Q: The target is a phage tail protein from Bacteroidota, possibly a single domain of it: MTSKRYYISLDDKIIGTTELEKADAPMGIVFGQIQFNDIIFGYDFFKKYCLENIIELADSYPEDKFISTRTIEKLKVINEKGIEIKSKGNQVSGMDGDEFEITLEGVAYPFFEEEFPHHVTAYNDQFKESE

The starting design is a minibinder of 63 residues: RRRQILLEHQLKKLQARAERYLTVYKTYRATGEVPDFVDPAFLEESLLNAQQDARDQQAKVDQ

Computed backbone of the complex, before any changes:
């Protein structure tokens, strides 16, 4: 059994994968590290992409090659069944060409629980109560 | 300098998370409504935990 894998699509082309291994389940948020499929994807790529597509940056430290985007409308995350993980917004952030992370915000229920039941279970388990 | 930038980025994420829980909490207190699958019994604890995580991260940034 392979780990869960999600495909990241930008302008209808797959640019990498992520496991979406972290979550804030009650808020409909999942996030995880990006494994880009080509070394061309990184700070310079996203800086240029956002500039050319008039996408605001949440943060940018050019001297350190750190970038954090606001929502990229043409960026989609797709599960292994080919179903898009629909969200209200996304964020790509990272430094240089590695340590990049994708965040999806506003993933609605019941889809969130259907797709990420392990994240829902993990959240609920931290609040087990003795009666 | 690289480490400080990453710490500040994480701080912003945790602050945003705490603000989302606060918004949900205020809506719950005012209307009784919560997002689907949020258990209101744990909402205040979740908010406090989110706020504490942001404070802990702020302390790392300030070092």
């Amino acid at each position: 059994m392979t780990s869960k894998r999600y495909y990241i699509s930008l302008d209808d082309k797959i640019i990498g994968t992520t496991e979406l291994e972290k979550a804030d389940a009650p808020m409909g948020i999942v996030f995880g590290q990006i494994q880009f499929n080509d070394i061309i994807f990184g700070y310079d790529f996203f800086k240029k992409y956002c500039l050319e597509n008039i996408i605001e940056l949440a943060d940018s430290y050019p001297e350190d090659k750190f970038i954090s985007t606001r929502t990229i409308e043409k960026l989609k995350v797709i599960n292994e069944k080919g179903i898009e993980i629909k969200s209200k917004g996304n964020q790509v952030s990272g430094m240089d060409g590695d340590e990049f992370e994708i965040t999806l915000e506003g993933v609605a229920y019941p889809f969130f629980e259907e797709e990420f039941p392990h994240h829902v279970t993990a959240y609920n388990d931290q609040f087990k109560e003795s009666e | 300098r690289r480490r400080q930038i990453l710490l500040e980025h994480q701080l912003k994420k945790l602050q945003a998370r705490a603000e989302r829980y606060l918004t949900v909490y205020k809506t719950y207190r005012a209307t009784g409504e919560v997002p689907d699958f949020v258990d209101p019994a744990f909402l205040e604890e979740s908010l406090l935990n989110a706020q504490q995580d942001a404070r802990d991260q702020q302390a790392k940034v300030d070092q």

How does it sit on the target?

A: Every structure and outcome here is computed, not measured. The binder's first helix lays Ile5 and Leu6 against the target's Phe66 and Met95, forms several salt bridges, and brings Tyr21 to the target's Asp24, Pro26 and Met27. The following loop and second helix reach target residues Pro26, Tyr109, Tyr123 and Phe127.

Q: With the start as the current lead, would Lys13Ile/Arg20Phe compromise the binder's hold?

A: Yes, the predicted hold weakens. Lys13 originally pairs with the target's Glu101, and Arg20 rests against the target's Ile29. The variant cannot be placed reliably, so its contacts are unknown, and neither mutation can be blamed alone.

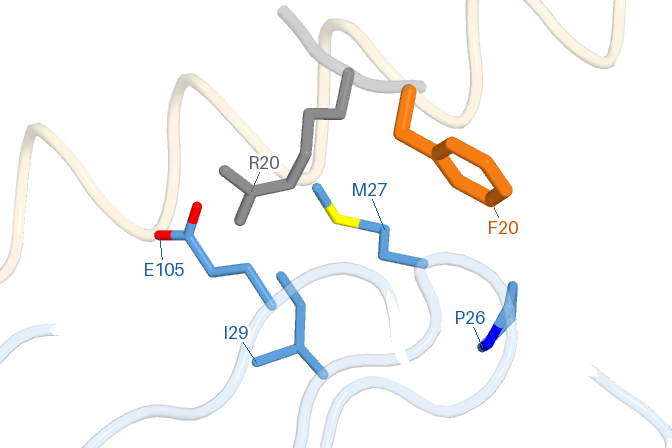
Arg20Phe near target Pro26, Met27, Ile29 and Glu105, with the old side chain gray, the new one orange and target residues blue. Throughout, dashed lines are the polar contacts of just the one model drawn; only those that persist from model to model count as bonds in the text.

Q: Were the binder to carry Lys12Arg, how would it fare?

A: Likely on par with the current lead. Both side chains are positive and form a salt bridge with the target's Asp59, so either seems to serve.

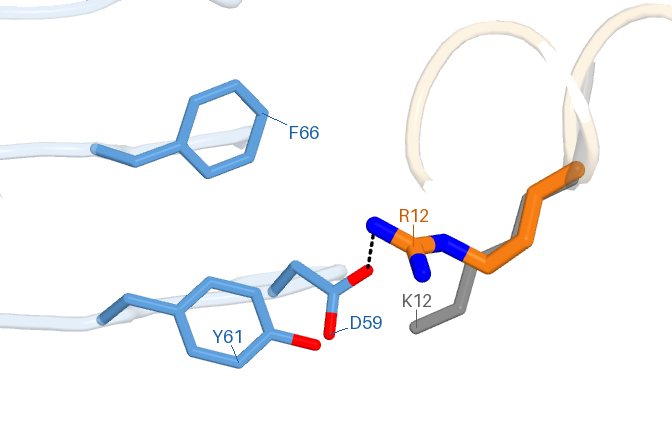
Lys12Arg beside target Asp59, Tyr61 and Phe66.

Q: What does Phe42Leu do to the interaction?

A: Nothing notable is predicted. Leucine keeps the loop's hydrophobic contact with the target's Phe127. Elsewhere, binder Leu6 loses touch with target Phe66 at no apparent cost.

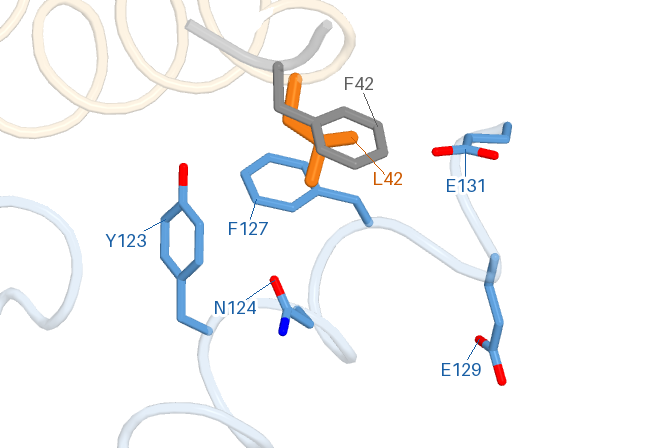
Phe42Leu with target Tyr123, Asn124 and Phe127.

Q: How would you classify Ile5Met/Ser46Arg for affinity?

A: Strongly affinity-reducing, by prediction. In the current lead, Ile5 nestles among target Tyr61, Asp64, Phe66 and Met95, while Ser46 hydrogen-bonds to target Tyr123. The variant has no dependable bound structure, and this trial cannot separate the two mutations.

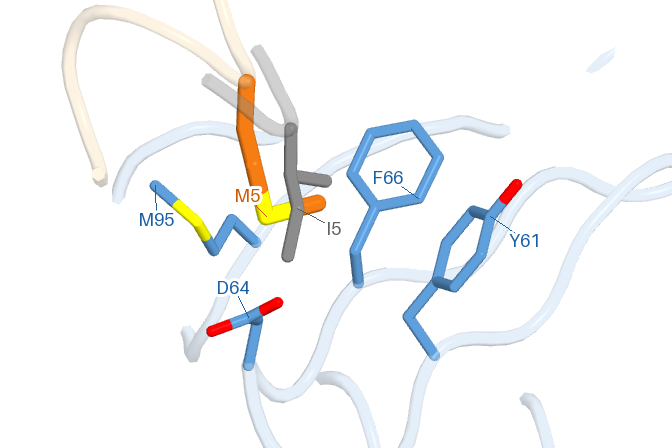
Ile5Met among target Tyr61, Asp64, Phe66 and Met95.

Q: Would Arg17Lys weaken the hold?

A: Unlikely; the predicted hold stays about the same. This first-helix residue still lies against the target's Asp24 but loses its salt bridge there, which suggests the bridge adds little.

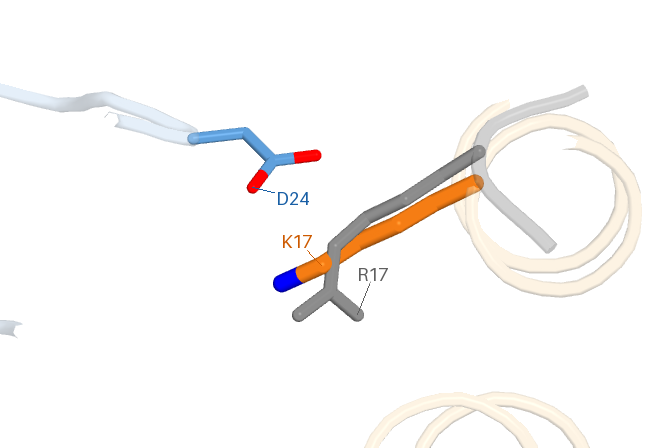
Arg17Lys next to target Asp24.

Q: How would Arg20Pro compare with the current lead?

A: Likely worse. Arginine leans on the target's Ile29, whereas the proline variant finds no trustworthy placement. Proline lacks the backbone hydrogen that a helix needs for bonding, so it may distort the first helix.

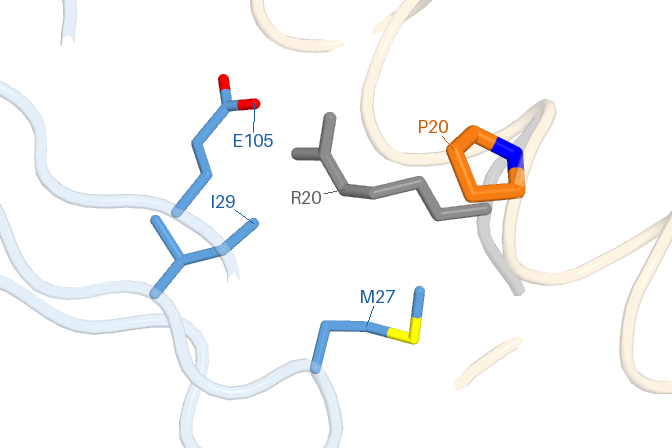
Arg20Pro near target Met27, Ile29 and Glu105.

Q: Say what the combination Lys12Arg/Phe42Leu does to the interaction.

A: The modelled interaction holds, as with each mutation alone. Arg12 keeps the salt bridge to target Asp59, and Leu42 stays against target Phe127. The start remains the current lead.

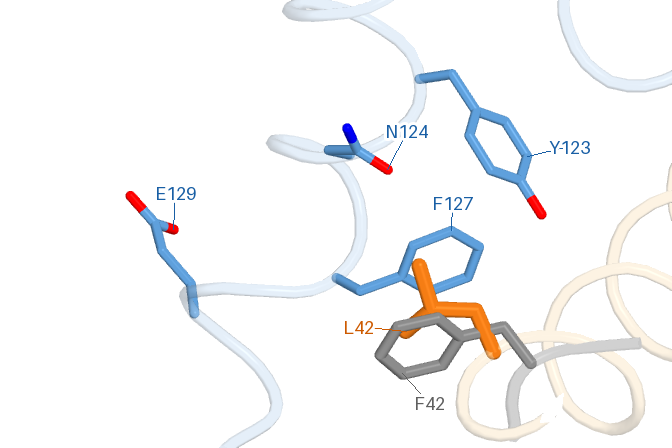
Phe42Leu beside target Tyr123, Asn124, Phe127 and Glu129.

Q: Is Phe37Leu/Phe42His affinity-enhancing, affinity-reducing or neutral?

A: It is predicted to enhance affinity, and becomes the current lead. In the binder's loop, Phe37 lies on target Tyr109, but Leu37 settles on target Pro26 instead. His42, a more polar ring, retains the contact with target Phe127. Either mutation, or both, could supply the gain.

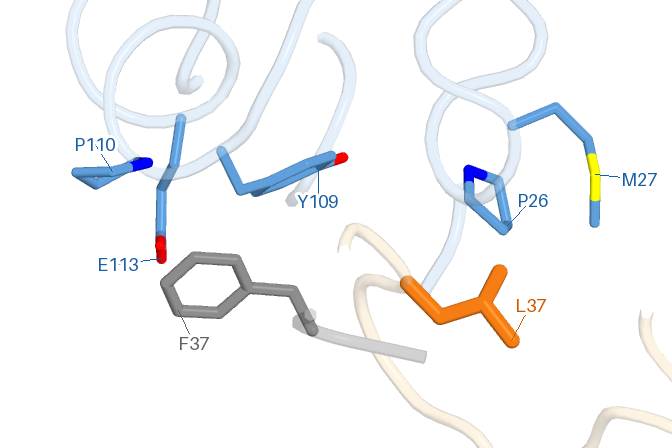
Phe37Leu with target Pro26, Met27 and Tyr109.

Q: Would Leu37Gly compromise that design's hold?

A: Unlikely; the hold is expected to tighten, and Gly37 is carried forward. Leucine rests on target Pro26, while glycine only grazes that residue and target Tyr109. The contacts don't explain the gain, though glycine's flexible backbone may let the loop sit more comfortably.

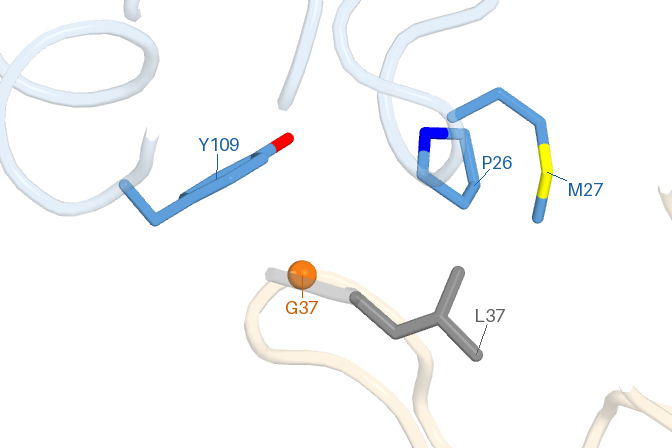
Leu37Gly near target Pro26, Met27 and Tyr109.

Q: If the binder carried Arg20Tyr, how would it do?

A: Likely far worse than the current lead, where Arg20 touches target Ile29 and now also forms a salt bridge with target Asp24. Tyrosine gives up both and moves onto target Met27. Binder Arg17 joins it there, binder Val24 loses that contact, and binder Leu6 gains one with target Phe66. The bulky ring may upset the fit around Met27.

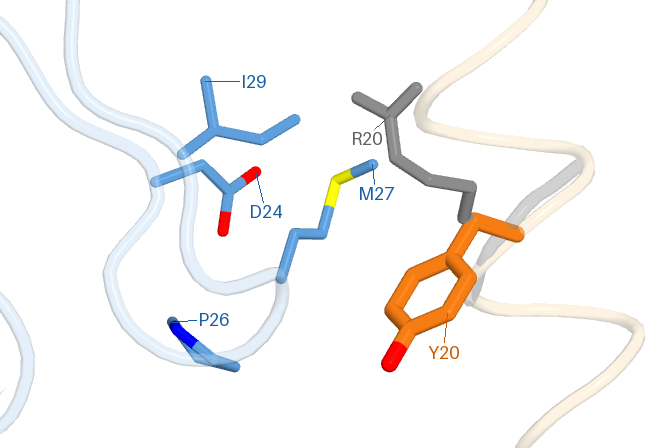
Arg20Tyr among target Asp24, Pro26, Met27 and Ile29.

Q: What happens to the interaction with His9Asp/Lys13Val?

A: It is predicted to loosen. Asp9 still touches target Phe66, but lacks histidine's hydrogen bond to target Ser93 and puts a negative charge near target Asp59. Val13 loses the salt bridge to target Glu101 and finds no lasting partner. Repulsion and lost polar contacts along the first helix could both contribute.

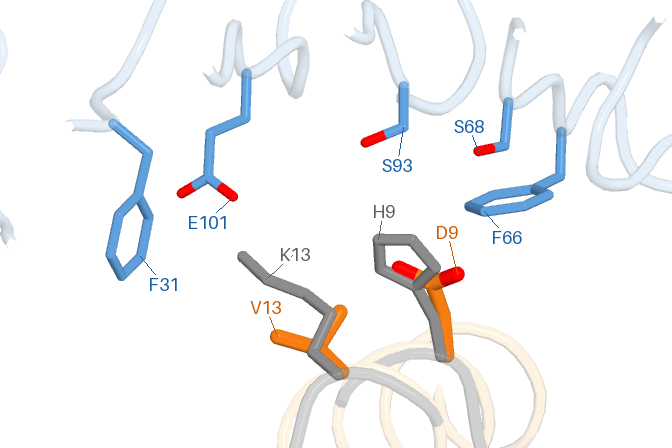
His9Asp/Lys13Val with target Phe66, Ser93 and Glu101.

Q: Classify Ser46Asp by its effect on affinity.

A: Affinity-enhancing, as computed, so it joins the current lead. On the second helix, aspartate keeps serine's hydrogen bond to target Tyr123 and also presses against that residue. A carboxylate is a good acceptor for a tyrosine hydroxyl, which may explain the gain, even though binder Arg20 loses its salt bridge to target Asp24.

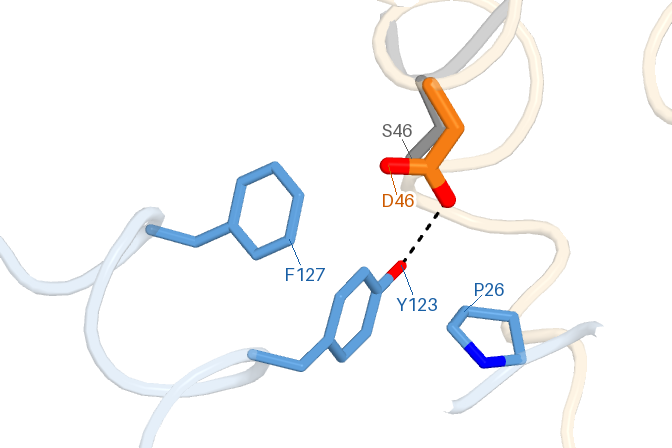
Ser46Asp beside target Pro26, Tyr123 and Phe127.

Q: Is Glu45Ile likely to compromise the hold?

A: No, the predicted hold is much the same. Both side chains reach from the second helix to target Phe127, so the contact seems not to depend on charge. Glu45 stays.

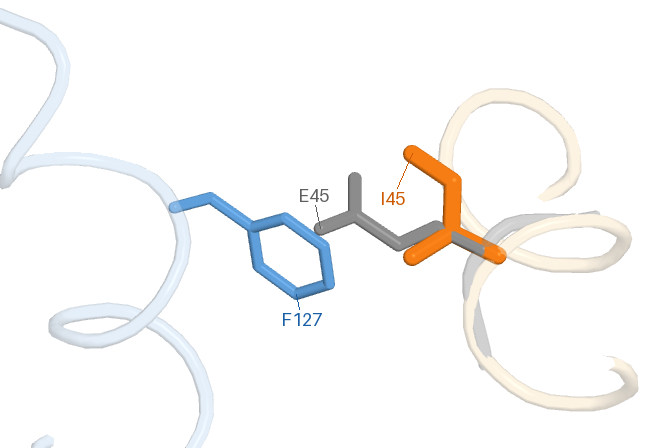
Glu45Ile next to target Phe127.

Q: Were the binder to carry Ile5Tyr, where would it stand?

A: Likely level with the current lead, which keeps Ile5. Tyrosine still meets target Tyr61 and Asp64 and adds a hydrogen bond to the latter, but leaves target Phe66 and Met95. The polar gain may offset the hydrophobic loss.

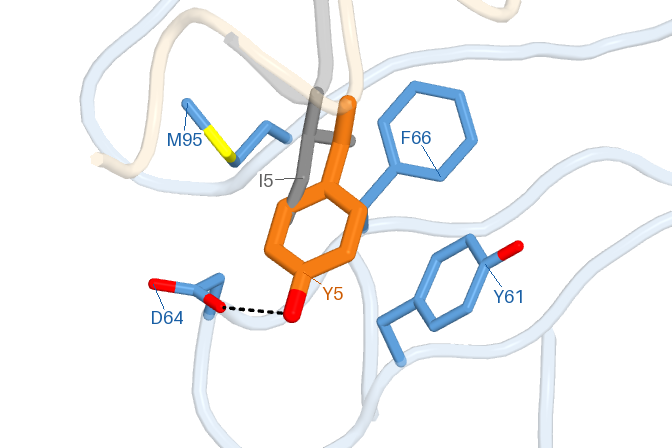
Ile5Tyr among target Tyr61, Asp64, Phe66 and Met95.

Q: Say what Arg1Ser does to the interaction.

A: It tightens the modelled interaction, and Ser1 is kept. At the binder's amino terminus, arginine and serine alike only brush target Asp64, so the contacts offer no explanation.

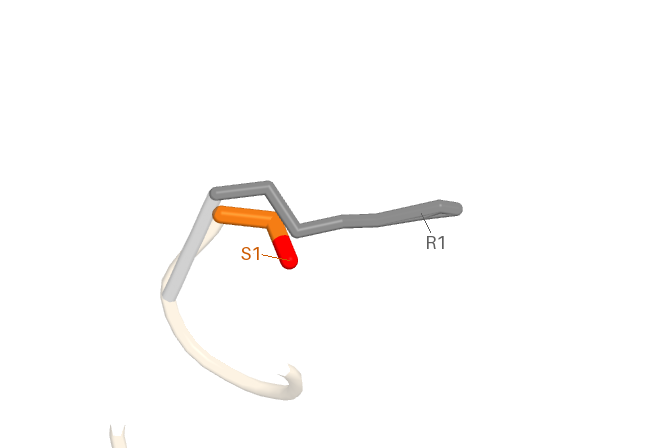
Arg1Ser, with no target residue near enough to draw.

Q: Which affinity class does Leu6Met/Arg20Asp fall into?

A: Neutral in the predictions, and neither mutation is kept. Methionine, hydrophobic like leucine, covers the same target residues, Phe66 and Met95. Asp20 touches target Met27 in place of Ile29. Binder position 20 apparently need not be positive, at least alongside Met6.

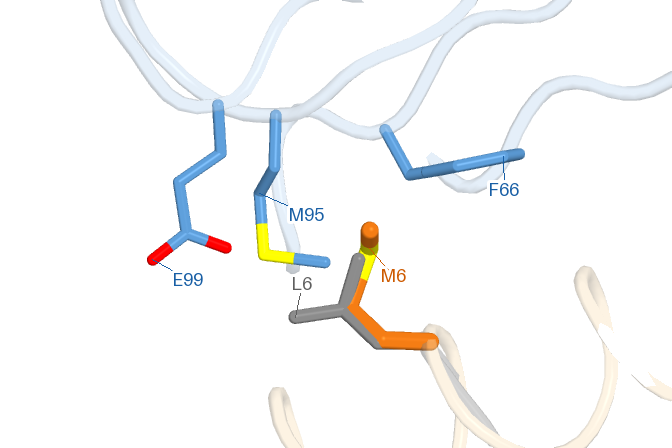
Leu6Met near target Phe66, Met95 and Glu99.

Q: Would Asp36Gly loosen the hold?

A: Unlikely; the hold is expected to stay about the same. This loop aspartate only skims target Pro26 and Tyr109, and glycine skims Tyr109 alone, so there seems little to lose. Asp36 remains.

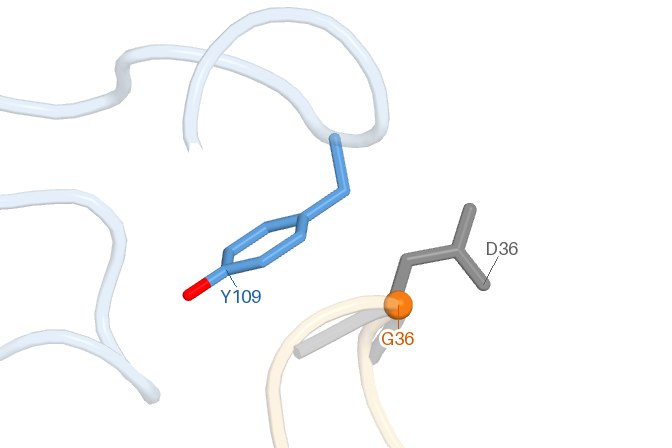
Asp36Gly beside target Tyr109.

Q: How would a binder with Asp46Lys fare?

A: Likely far worse than the current lead. Aspartate sits against target Tyr123 and hydrogen-bonds to it, while the lysine variant yields no reliable binding arrangement. A long, positive side chain probably suits this spot poorly, which would also fit the Ile5Met/Ser46Arg trial.

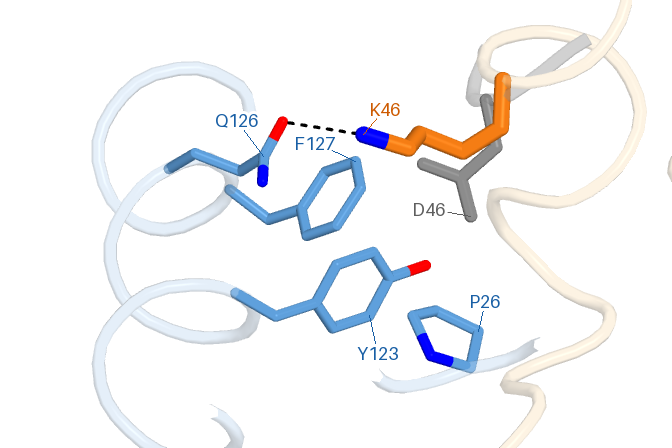
Asp46Lys with target Pro26, Tyr123, Gln126 and Phe127.

Q: What does Tyr21Phe do to the interaction?

A: It is predicted to loosen it greatly. The ring still lies on target Pro26 and Met27, but without the hydroxyl it loses both the hydrogen bond and the packing with target Asp24. New contacts from binder Arg17, Arg20 and Asp36 to target Asp24, Met27 and Tyr109, respectively, do not compensate. That hydrogen bond appears to be an anchor.

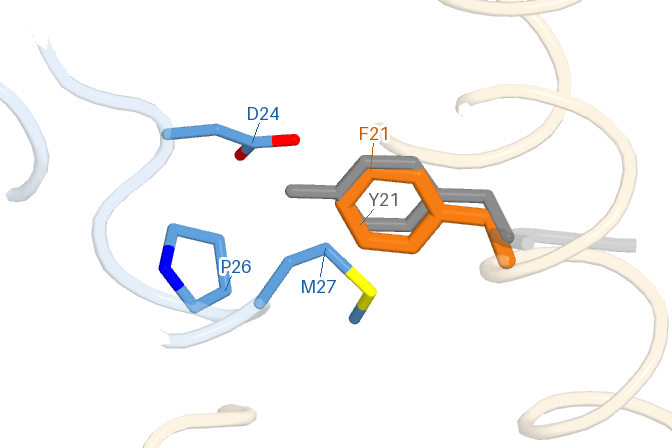
Tyr21Phe beside target Asp24, Pro26 and Met27.

Q: Which design ranks best overall?

A: The one carrying Arg1Ser/Phe37Gly/Phe42His/Ser46Asp, which is predicted to be far better than the start and has a confidently modelled interface: SRRQILLEHQLKKLQARAERYLTVYKTYRATGEVPDGVDPAHLEEDLLNAQQDARDQQAKVDQ

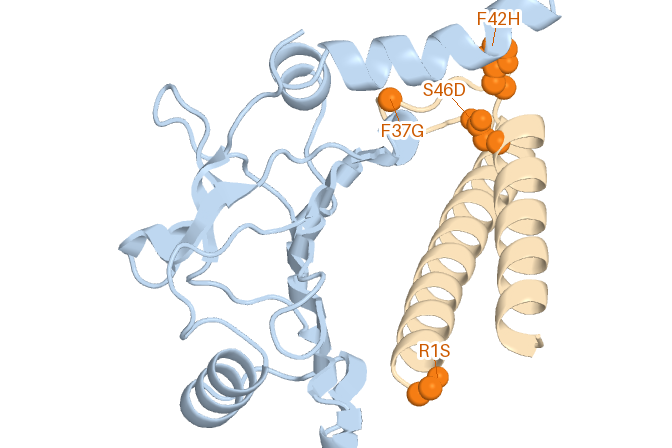
The final complex, with the target pale blue, the binder pale orange and side chains that differ from the start as orange spheres.

Q: What does this target want from a binder?

A: The predictions most clearly favor two hydrogen-bonding residues: tyrosine at binder position 21, facing target Asp24, and a short acceptor at 46, facing target Tyr123, where aspartate beats serine.

Along the first helix, the favored design sets hydrophobic residues at 5 and 6 against target Phe66 and Met95, and positive residues at 2, 12 and 13 against target Asp96, Asp59 and Glu101. Lysine or arginine serves at 12. His9, which bonds to target Ser93, and Lys13 look worth keeping, although neither is changed alone. In the loop, glycine is preferred to leucine at 37, while positions 42 and 45 accept varied side chains against target Phe127.

The predictions disfavor removing the hydroxyl at 21, lysine at 46, and proline or tyrosine at 20. Paired mutations also cast doubt on phenylalanine at 20, arginine at 46 and a negative charge at 9.